Biochemist: The target is a nuclear transport factor 2 family protein from an unclassified Nitrospira, possibly a single domain of it, and the binder is a nanobody.

Target sequence: MNAALMDAKQLASRYMHIVFENGDLDELYQIFHPALQFEGPLFKFASAEEYIEALKNSPPEHFGYEMIYAFEHDTTTCLIYRFTKPGVTTTMAQTFEVHHNRITHIHLIFDSSALQT

Starting nanobody: QVQLVESGGGLVQAGGSLRLSCAASRRTISAFTIAWFRQAPGKEREFVAKILWGGGDITYGDSVKGRFTISRDNAEYLVYLQMDSLKPEDTAVYYCAAINGLSLLFGSGDWAYWGQGTQVTVSS

Predicted complex (target, then binder):
Amino acid sequence: MNAALMDAKQLASRYMHIVFENGDLDELYQIFHPALQFEGPLFKFASAEEYIEALKNSPPEHFGYEMIYAFEHDTTTCLIYRFTKPGVTTTMAQTFEVHHNRITHIHLIFDSSALQT
Amino acid sequence: QVQLVESGGGLVQAGGSLRLSCAASRRTISAFTIAWFRQAPGKEREFVAKILWGGGDITYGDSVKGRFTISRDNAEYLVYLQMDSLKPEDTAVYYCAAINGLSLLFGSGDWAYWGQGTQVTVSS
């Protein structure tokens, strides 16, 4: 694998490992563009630093995912996966747009009512 | 941090209406989800409604759907709960709560900030 030519699918897979598989969150600085835009139903971020610091302050615990589909189109990868944590199961769609070997945009889509008790 | 203050509670006849307000700290409001909960004496706390500040999703508890409306005023950092067609079983202390959306998804999901509550009493 040529690190200078990592595509959107490879970067998205790296992201999933870091965030969902107890990776080193500081490695996200290596795959995010500094001006990363993250949009989701529960939160939005306008920079890599903002998102990474938020992850460090609310670290993931006791959850998993099961990949269902991975689609690619041009510079974008879309992952469809089943997210699980205690008491919660929901299907997520998450897109990763990549420019110059960095993720620049993430959209996360899921039914946020699945997180209420 | 986030400070929450509820107002608007009181005594109302069955069938009546009240509007509760939750004043939230402006400092971090765009990253937070704001919710109303209620608790009657001797009962478990019950989810009433929530609103995602940055992205617009609104959710209601089944017991209040169709009668209660949650809304927000971003300029004033206020969240409202309009309660119509009130019933005696709506009698409770109503709490405003806030959570960072990332903690709701990736963390324990525990609501981090709570107001002191406002009493709503619905008489028959």
């Amino acid at each position: 694998m040529n690190a200078a030519l990592m595509d959107a699918k490879q970067l998205a897979s790296r992201y999933m490992h870091i965030v969902f598989e107890n990776g080193d969150l500081d490695e996200l600085y290596q795959i995010f563009h500094p001006a990363l835009q993250f949009e989701g139903p529960l939160f939005k971020f306008a920079s890599a630093e903002e998102y990474i610091e938020a992850l460090k302050n609310s670290p993931p615990e006791h959850f998993g995912y099961e990949m269902i589909y991975a689609f690619e189109h041009d510079t974008t990868t879309c992952l469809i996966y089943r997210f699980t944590k205690p008491g919660v199961t929901t299907t997520m769609a998450q897109t990763f747009e990549v420019h110059h070997n960095r993720i620049t945009h993430i959209h996360l889509i899921f039914d946020s009512s699945a997180l209420q008790t | 941090q986030v400070q929450l203050v509820e107002s608007g509670g009181g005594l109302v006849q069955a069938g009546g209406s009240l509007r509760l307000s939750c004043a939230a700290s402006r400092r971090t409001i765009s990253a937070f989800t704001i919710a109303w909960f209620r608790q009657a004496p001797g009962k478990e706390r019950e989810f009433v409604a929530k609103i995602l500040w940055g992205g617009g999703d609104i959710t209601y508890g089944d017991s209040v759907k169709g009668r209660f409306t949650i809304s927000r005023d971003n300029a004033e950092y206020l969240v409202y709960l309009q309660m119509d067609s009130l019933k005696p079983e709506d009698t409770a202390v109503y709490y405003c709560a806030a959570i960072n959306g990332l903690s709701l998804l990736f963390g324990s999901g525990d609501w981090a900030y709570w107001g002191q509550g406002t009493q709503v009493t619905v008489s028959s």

What is the site like?

Structural biologist: It is largely hydrophobic, with polar groups alongside. Every structure and outcome here is a model's prediction, with nothing measured in a lab. Numbering runs sequentially along each chain, not by an antibody scheme.

From the nanobody's CDR3 loop, L102, L104, L105 and F106 meet target residues including L42, F43, L55, F63, F83 and L115. In CDR2, L52 lies against target P41 and L42, and D57 hydrogen bonds to target S112. Binder T59 and framework F47 touch target Q116.

Biochemist: What does L to K at position 52 do?

Structural biologist: The design is less likely to bind, by the model. Leucine rests against target P41 and L42, while with lysine the nanobody has no reliable placement. Lost hydrophobic contact may be the cause. The starting design remains the running best.

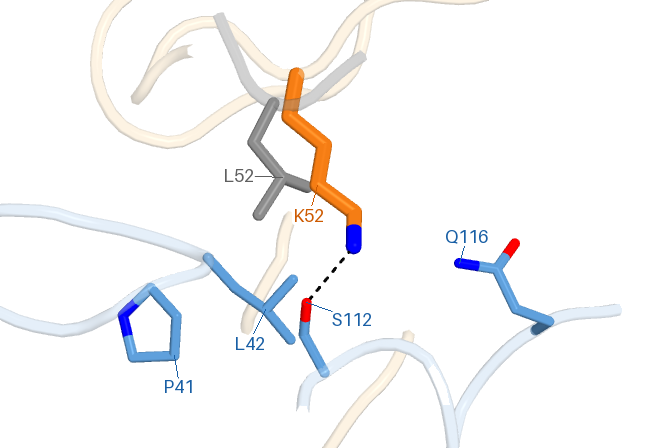
L to K at position 52, with the old side chain gray, the new one orange, and target P41, L42, S112 and Q116 blue. Each close-up shows one of several predicted models, with close polar atoms joined by dashes; the text counts only contacts that most of the models share.

Biochemist: And T to Y at position 59, also in CDR2?

Structural biologist: The model rates it less likely to bind than the start. Threonine touches target Q116. A bulky ring may not fit there, but the new complex is too uncertain to show what tyrosine does. Threonine stays.

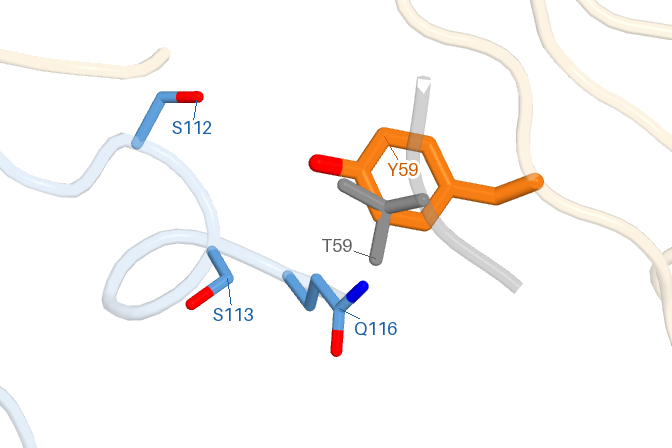
T to Y at position 59, with target S112, S113 and Q116.

Biochemist: What about L to K at position 105, in CDR3?

Structural biologist: Binding becomes less likely in the prediction, so the start stands. Leucine sits among target F43, F83 and L115, and its backbone hydrogen bonds to target K85. The lysine design finds no convincing pose, plausibly because burying a charge among those nonpolar side chains is costly.

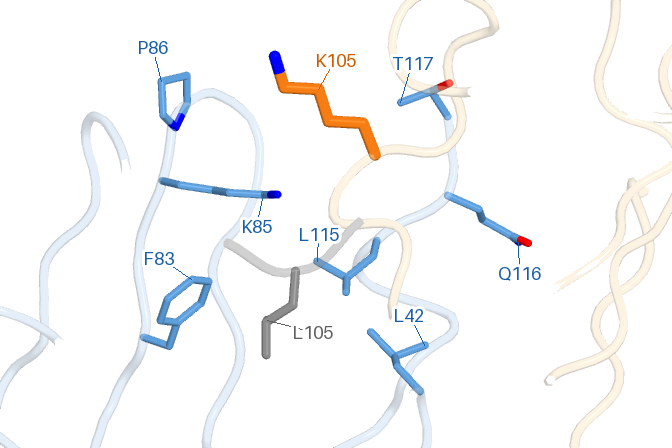
L to K at position 105, laid onto the earlier design's pose, with target L42, F83, K85 and L115.

Biochemist: How does A to N at position 31, in CDR1, fare?

Structural biologist: It is far more likely to bind, by the model, and becomes the running best. Alanine only grazes target L42. Asparagine lies against target F43 and hydrogen bonds to the backbone of K44, a natural partner for its amide. Elsewhere, binder K50 gains a hydrogen bond to target S112, and binder D57 meets target P41. I infer that the new anchor helps seat CDR2 too.

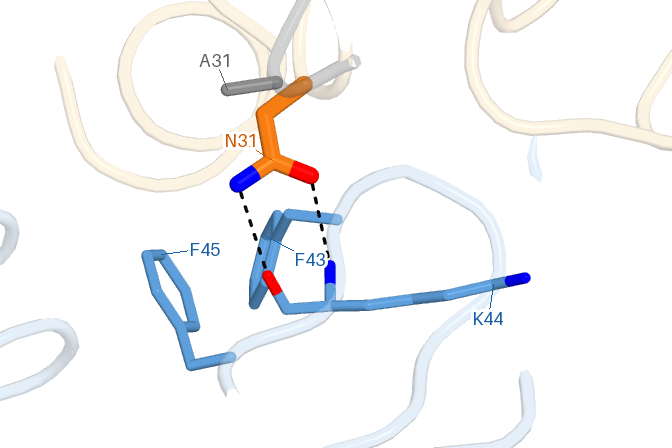
A to N at position 31, with target F43, K44 and F45.

Biochemist: With N31 in place, what comes of L to G at position 104?

Structural biologist: The model makes that design far less likely to bind, and leucine is retained. Glycine keeps the backbone hydrogen bond to target K85 but has no side chain to cover target L42 and L115, and it may loosen the loop. Binder K50 also loses its bond to target S112, and binder T59 leaves target S113.

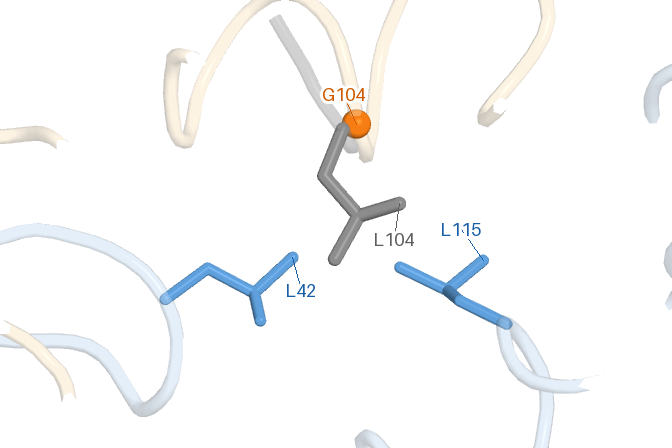
L to G at position 104, with target L42 and L115.

Biochemist: And L to I at position 102?

Structural biologist: This one is predicted to be more likely to bind, so I102 joins N31 in the running best. Both side chains touch target F43, F45 and A54, but isoleucine reaches Y51 in place of L55. Branching nearer the backbone may suit this hydrophobic patch. The contacts don't fully explain the gain, since binder L105 loses target L115, and binder F106 loses target F20 and P60.

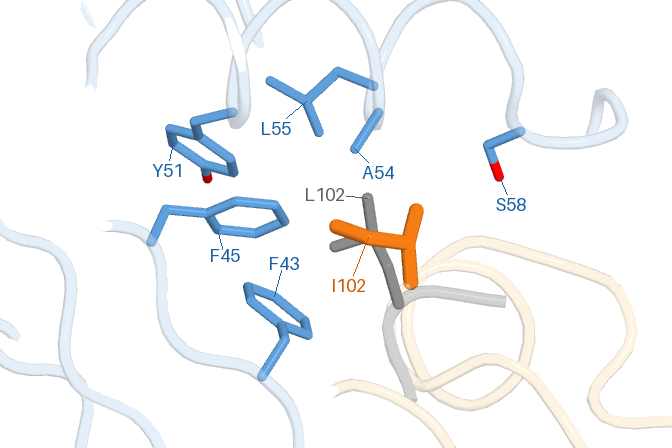
L to I at position 102, with target F43, F45, Y51, A54 and L55.

Biochemist: What happens with L to V at position 104?

Structural biologist: By the model, it is less likely to bind than the running best, so it is dropped. Valine keeps leucine's contacts with target L42, L115 and K85, and binder L105 regains target L115. However, binder F47 leaves target Q116, and binder K50 loses its hydrogen bonds to target S112. The shorter side chain may shift how the nanobody sits.

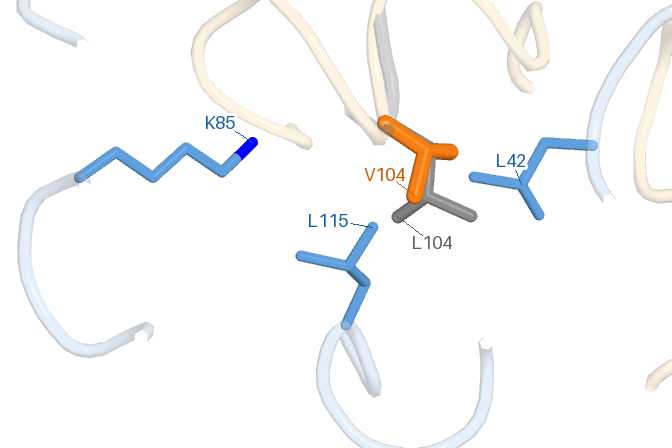
L to V at position 104, with target L42, K85 and L115.

Biochemist: How about G to L at position 54, in CDR2?

Structural biologist: The model finds it about as likely to bind, and the running best keeps glycine. Glycine has no steady contact, whereas leucine reaches target F43 and K44. Binder F47 and L52 also pick up target T117 and P41, respectively. Against that, binder K50 loses its bond to the target S112 side chain, and binder D57 leaves P41. The changes seem to cancel.

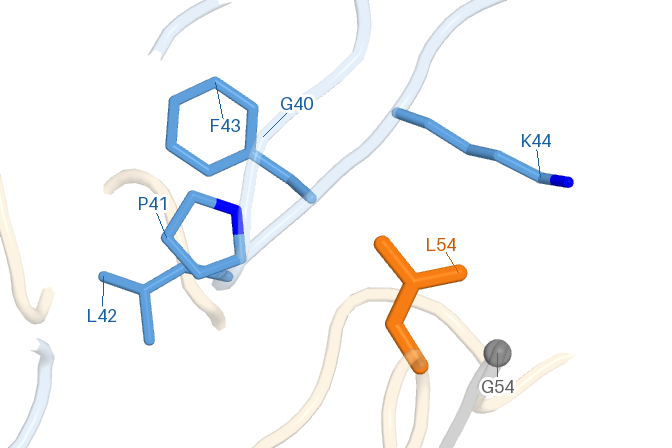
G to L at position 54, with target G40 through K44.

Biochemist: What does L to R at position 52 give?

Structural biologist: A design more likely to bind, by the model, and a new running best with N31, R52 and I102. Arginine preserves leucine's contact with target L42, adds K44, and hydrogen bonds to the backbone of P41. That apparently outweighs sitting near the positive charge of K44. Lysine fares worse here, albeit in the starting design, so I suspect arginine's reach and hydrogen bonding geometry matter more than its charge.

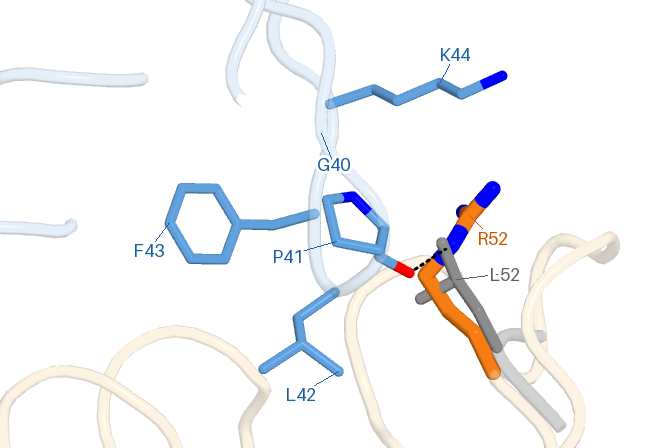
L to R at position 52, with target P41, L42 and K44.

Biochemist: And G to L at position 54, now alongside R52?

Structural biologist: Here the prediction is that binding is less likely, so glycine stays. Leucine again reaches target F43 and K44, which glycine does not. But binder F47 loses target Q116, and binder K50 loses its bonds to the backbone and side chain of target S112. Extra bulk near R52 may pull the nanobody away from that side of the site.

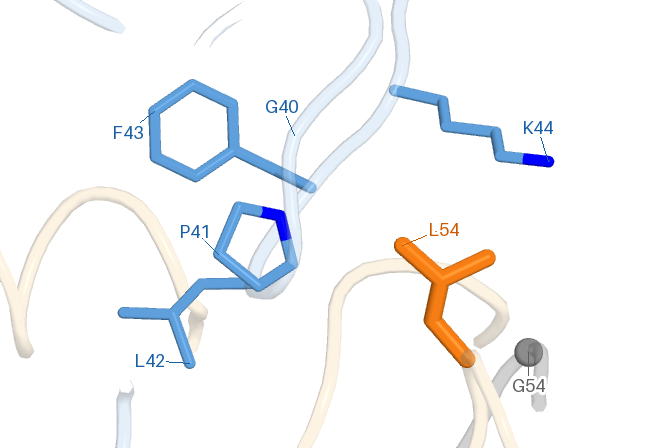
G to L at position 54, with target P41, L42, F43 and K44.

Biochemist: What about W to Y at position 111, in CDR3?

Structural biologist: That design is far less likely to bind, by the model, and is set aside. Tryptophan only brushes target T117, yet with tyrosine the complex cannot be placed with confidence. So faint a contact doesn't explain the result. The larger ring might support the shape of CDR3.

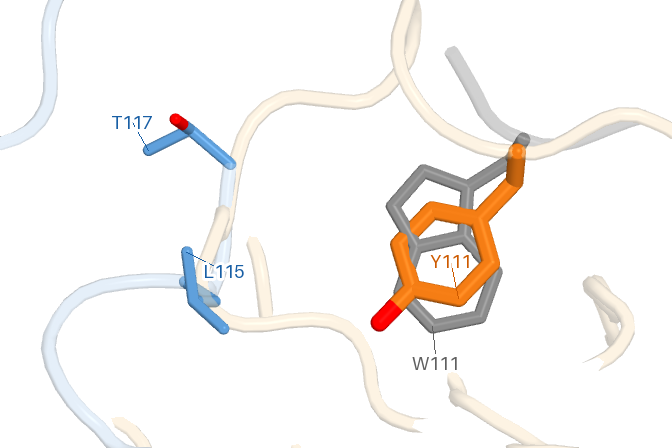
W to Y at position 111, laid onto the earlier design's pose, with target L115 and T117.

Biochemist: How does R to I at position 52 compare?

Structural biologist: It comes out of the model less likely to bind, so arginine stays. Isoleucine touches target L42 but gives up K44 and the hydrogen bond to the P41 backbone, which its side chain cannot make. Binder K50 loses its bonds to target S112, and binder D57 loses target P41. Hydrophobic contact alone seems to offer less than arginine does.

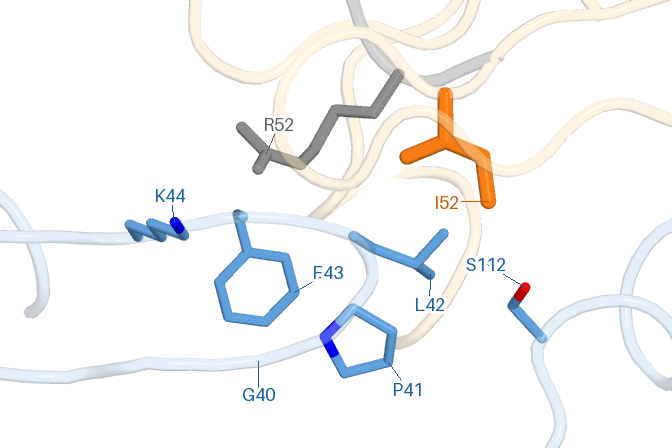
R to I at position 52, with target P41, L42, K44 and S112.

Biochemist: And L to V at position 104, with R52 present?

Structural biologist: The model judges it far less likely to bind, and leucine remains. Valine still meets target L42, L115 and K85, and binder R52 gains contact with target P41. Once more, though, binder F47 parts from target Q116 and binder K50 loses its bonds to target S112. Leucine's length may set the spacing those contacts need.

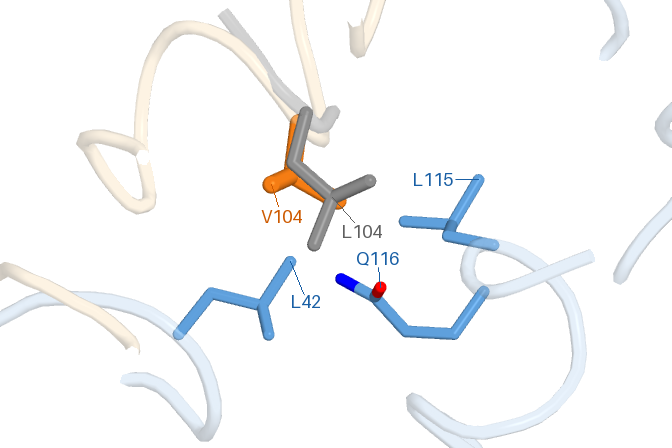
L to V at position 104, with target L42, L115 and Q116.

Biochemist: What follows from G to N at position 55, in CDR2?

Structural biologist: Binding is far less likely, by the model, so the mutation is not kept. Glycine has no stable target contact, and asparagine merely skims target P41. Binder R52 gains a hydrogen bond to the target L42 backbone, but binder F47 loses target Q116 and binder K50 its bonds to target S112. Perhaps the loop needs a backbone shape that glycine adopts more easily.

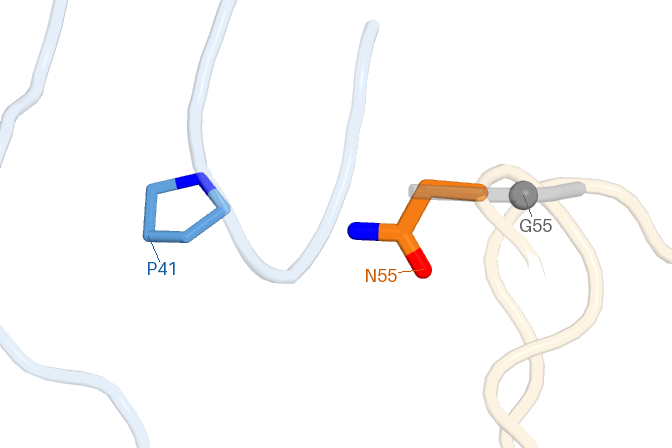
G to N at position 55, with target P41.

Biochemist: What about L to D at position 105?

Structural biologist: The design is predicted to be far less likely to bind, leaving the running best unchanged. Leucine now nestles among target F43, F83, M92 and F110, with its backbone bonded to target K85. Aspartate yields no trustworthy pose. Together with the lysine result, that suggests this pocket disfavors charge of either sign.

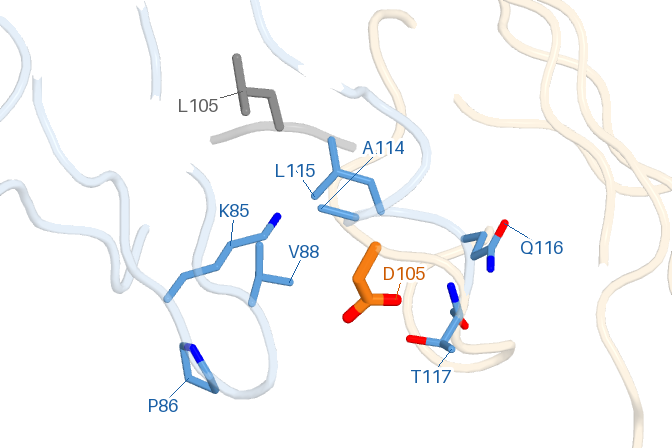
L to D at position 105, laid onto the earlier design's pose, with target K85, P86, V88 and L115.

Biochemist: And D to I at position 57?

Structural biologist: By the model, it is far less likely to bind, and aspartate stays. Isoleucine keeps the contact with target P41 but cannot replace aspartate's hydrogen bond to target S112. Binder K50 loses its bonds to S112 too, while binder R52 trades contact with target K44 for P41. The carboxylate probably helps organize the polar groups around that serine.

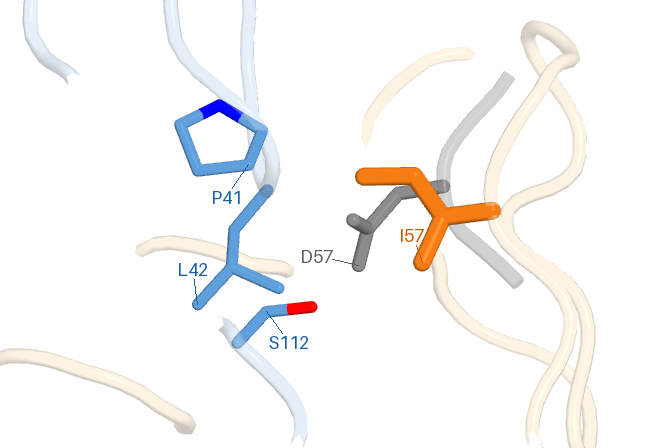
D to I at position 57, with target P41, L42 and S112.

Biochemist: Which design is best overall?

Structural biologist: The one combining A to N at position 31, L to R at position 52 and L to I at position 102. The model rates it far more likely to bind than the start, and its predicted interface is confident.

Final nanobody: QVQLVESGGGLVQAGGSLRLSCAASRRTISNFTIAWFRQAPGKEREFVAKIRWGGGDITYGDSVKGRFTISRDNAEYLVYLQMDSLKPEDTAVYYCAAINGISLLFGSGDWAYWGQGTQVTVSS

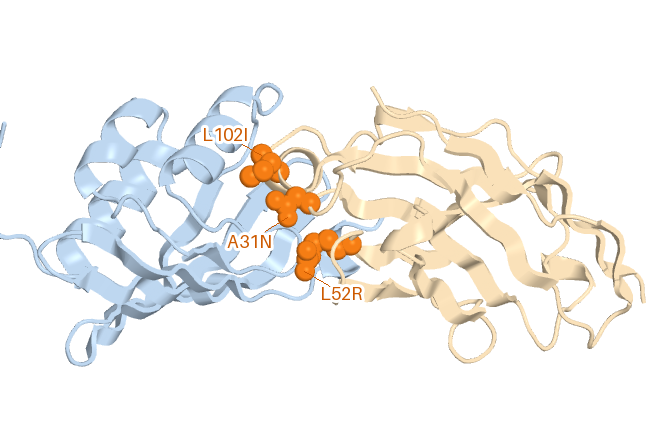
The whole final complex, with the target pale blue, the binder pale orange and the side chains that differ from the start as orange spheres.

Biochemist: So what does this target want from a binder?

Structural biologist: The predictions favor a hydrophobic CDR3 with particular shapes: isoleucine at 102 against target F43, F45 and Y51, leucine at 104 over target L42 and L115, and leucine at 105 among target F43, F83, M92 and F110. Binder F106, never varied here, covers target L55, F63 and F83, while the loop's backbone hydrogen bonds to target K85.

Around that core, they favor hydrogen bonding side chains: asparagine at 31 and arginine at 52 for the target backbone at K44 and P41, and binder K50 and D57 for target S112, with binder F47 against target Q116.

They argue against charge at binder position 105, shorter side chains at 104, lysine or isoleucine at 52, isoleucine at 57 and tyrosine at 59 or 111, and they support leaving glycine at 54 and 55. A mutation can keep or add contacts locally and still make predicted binding less likely, often alongside losses at target S112 and Q116.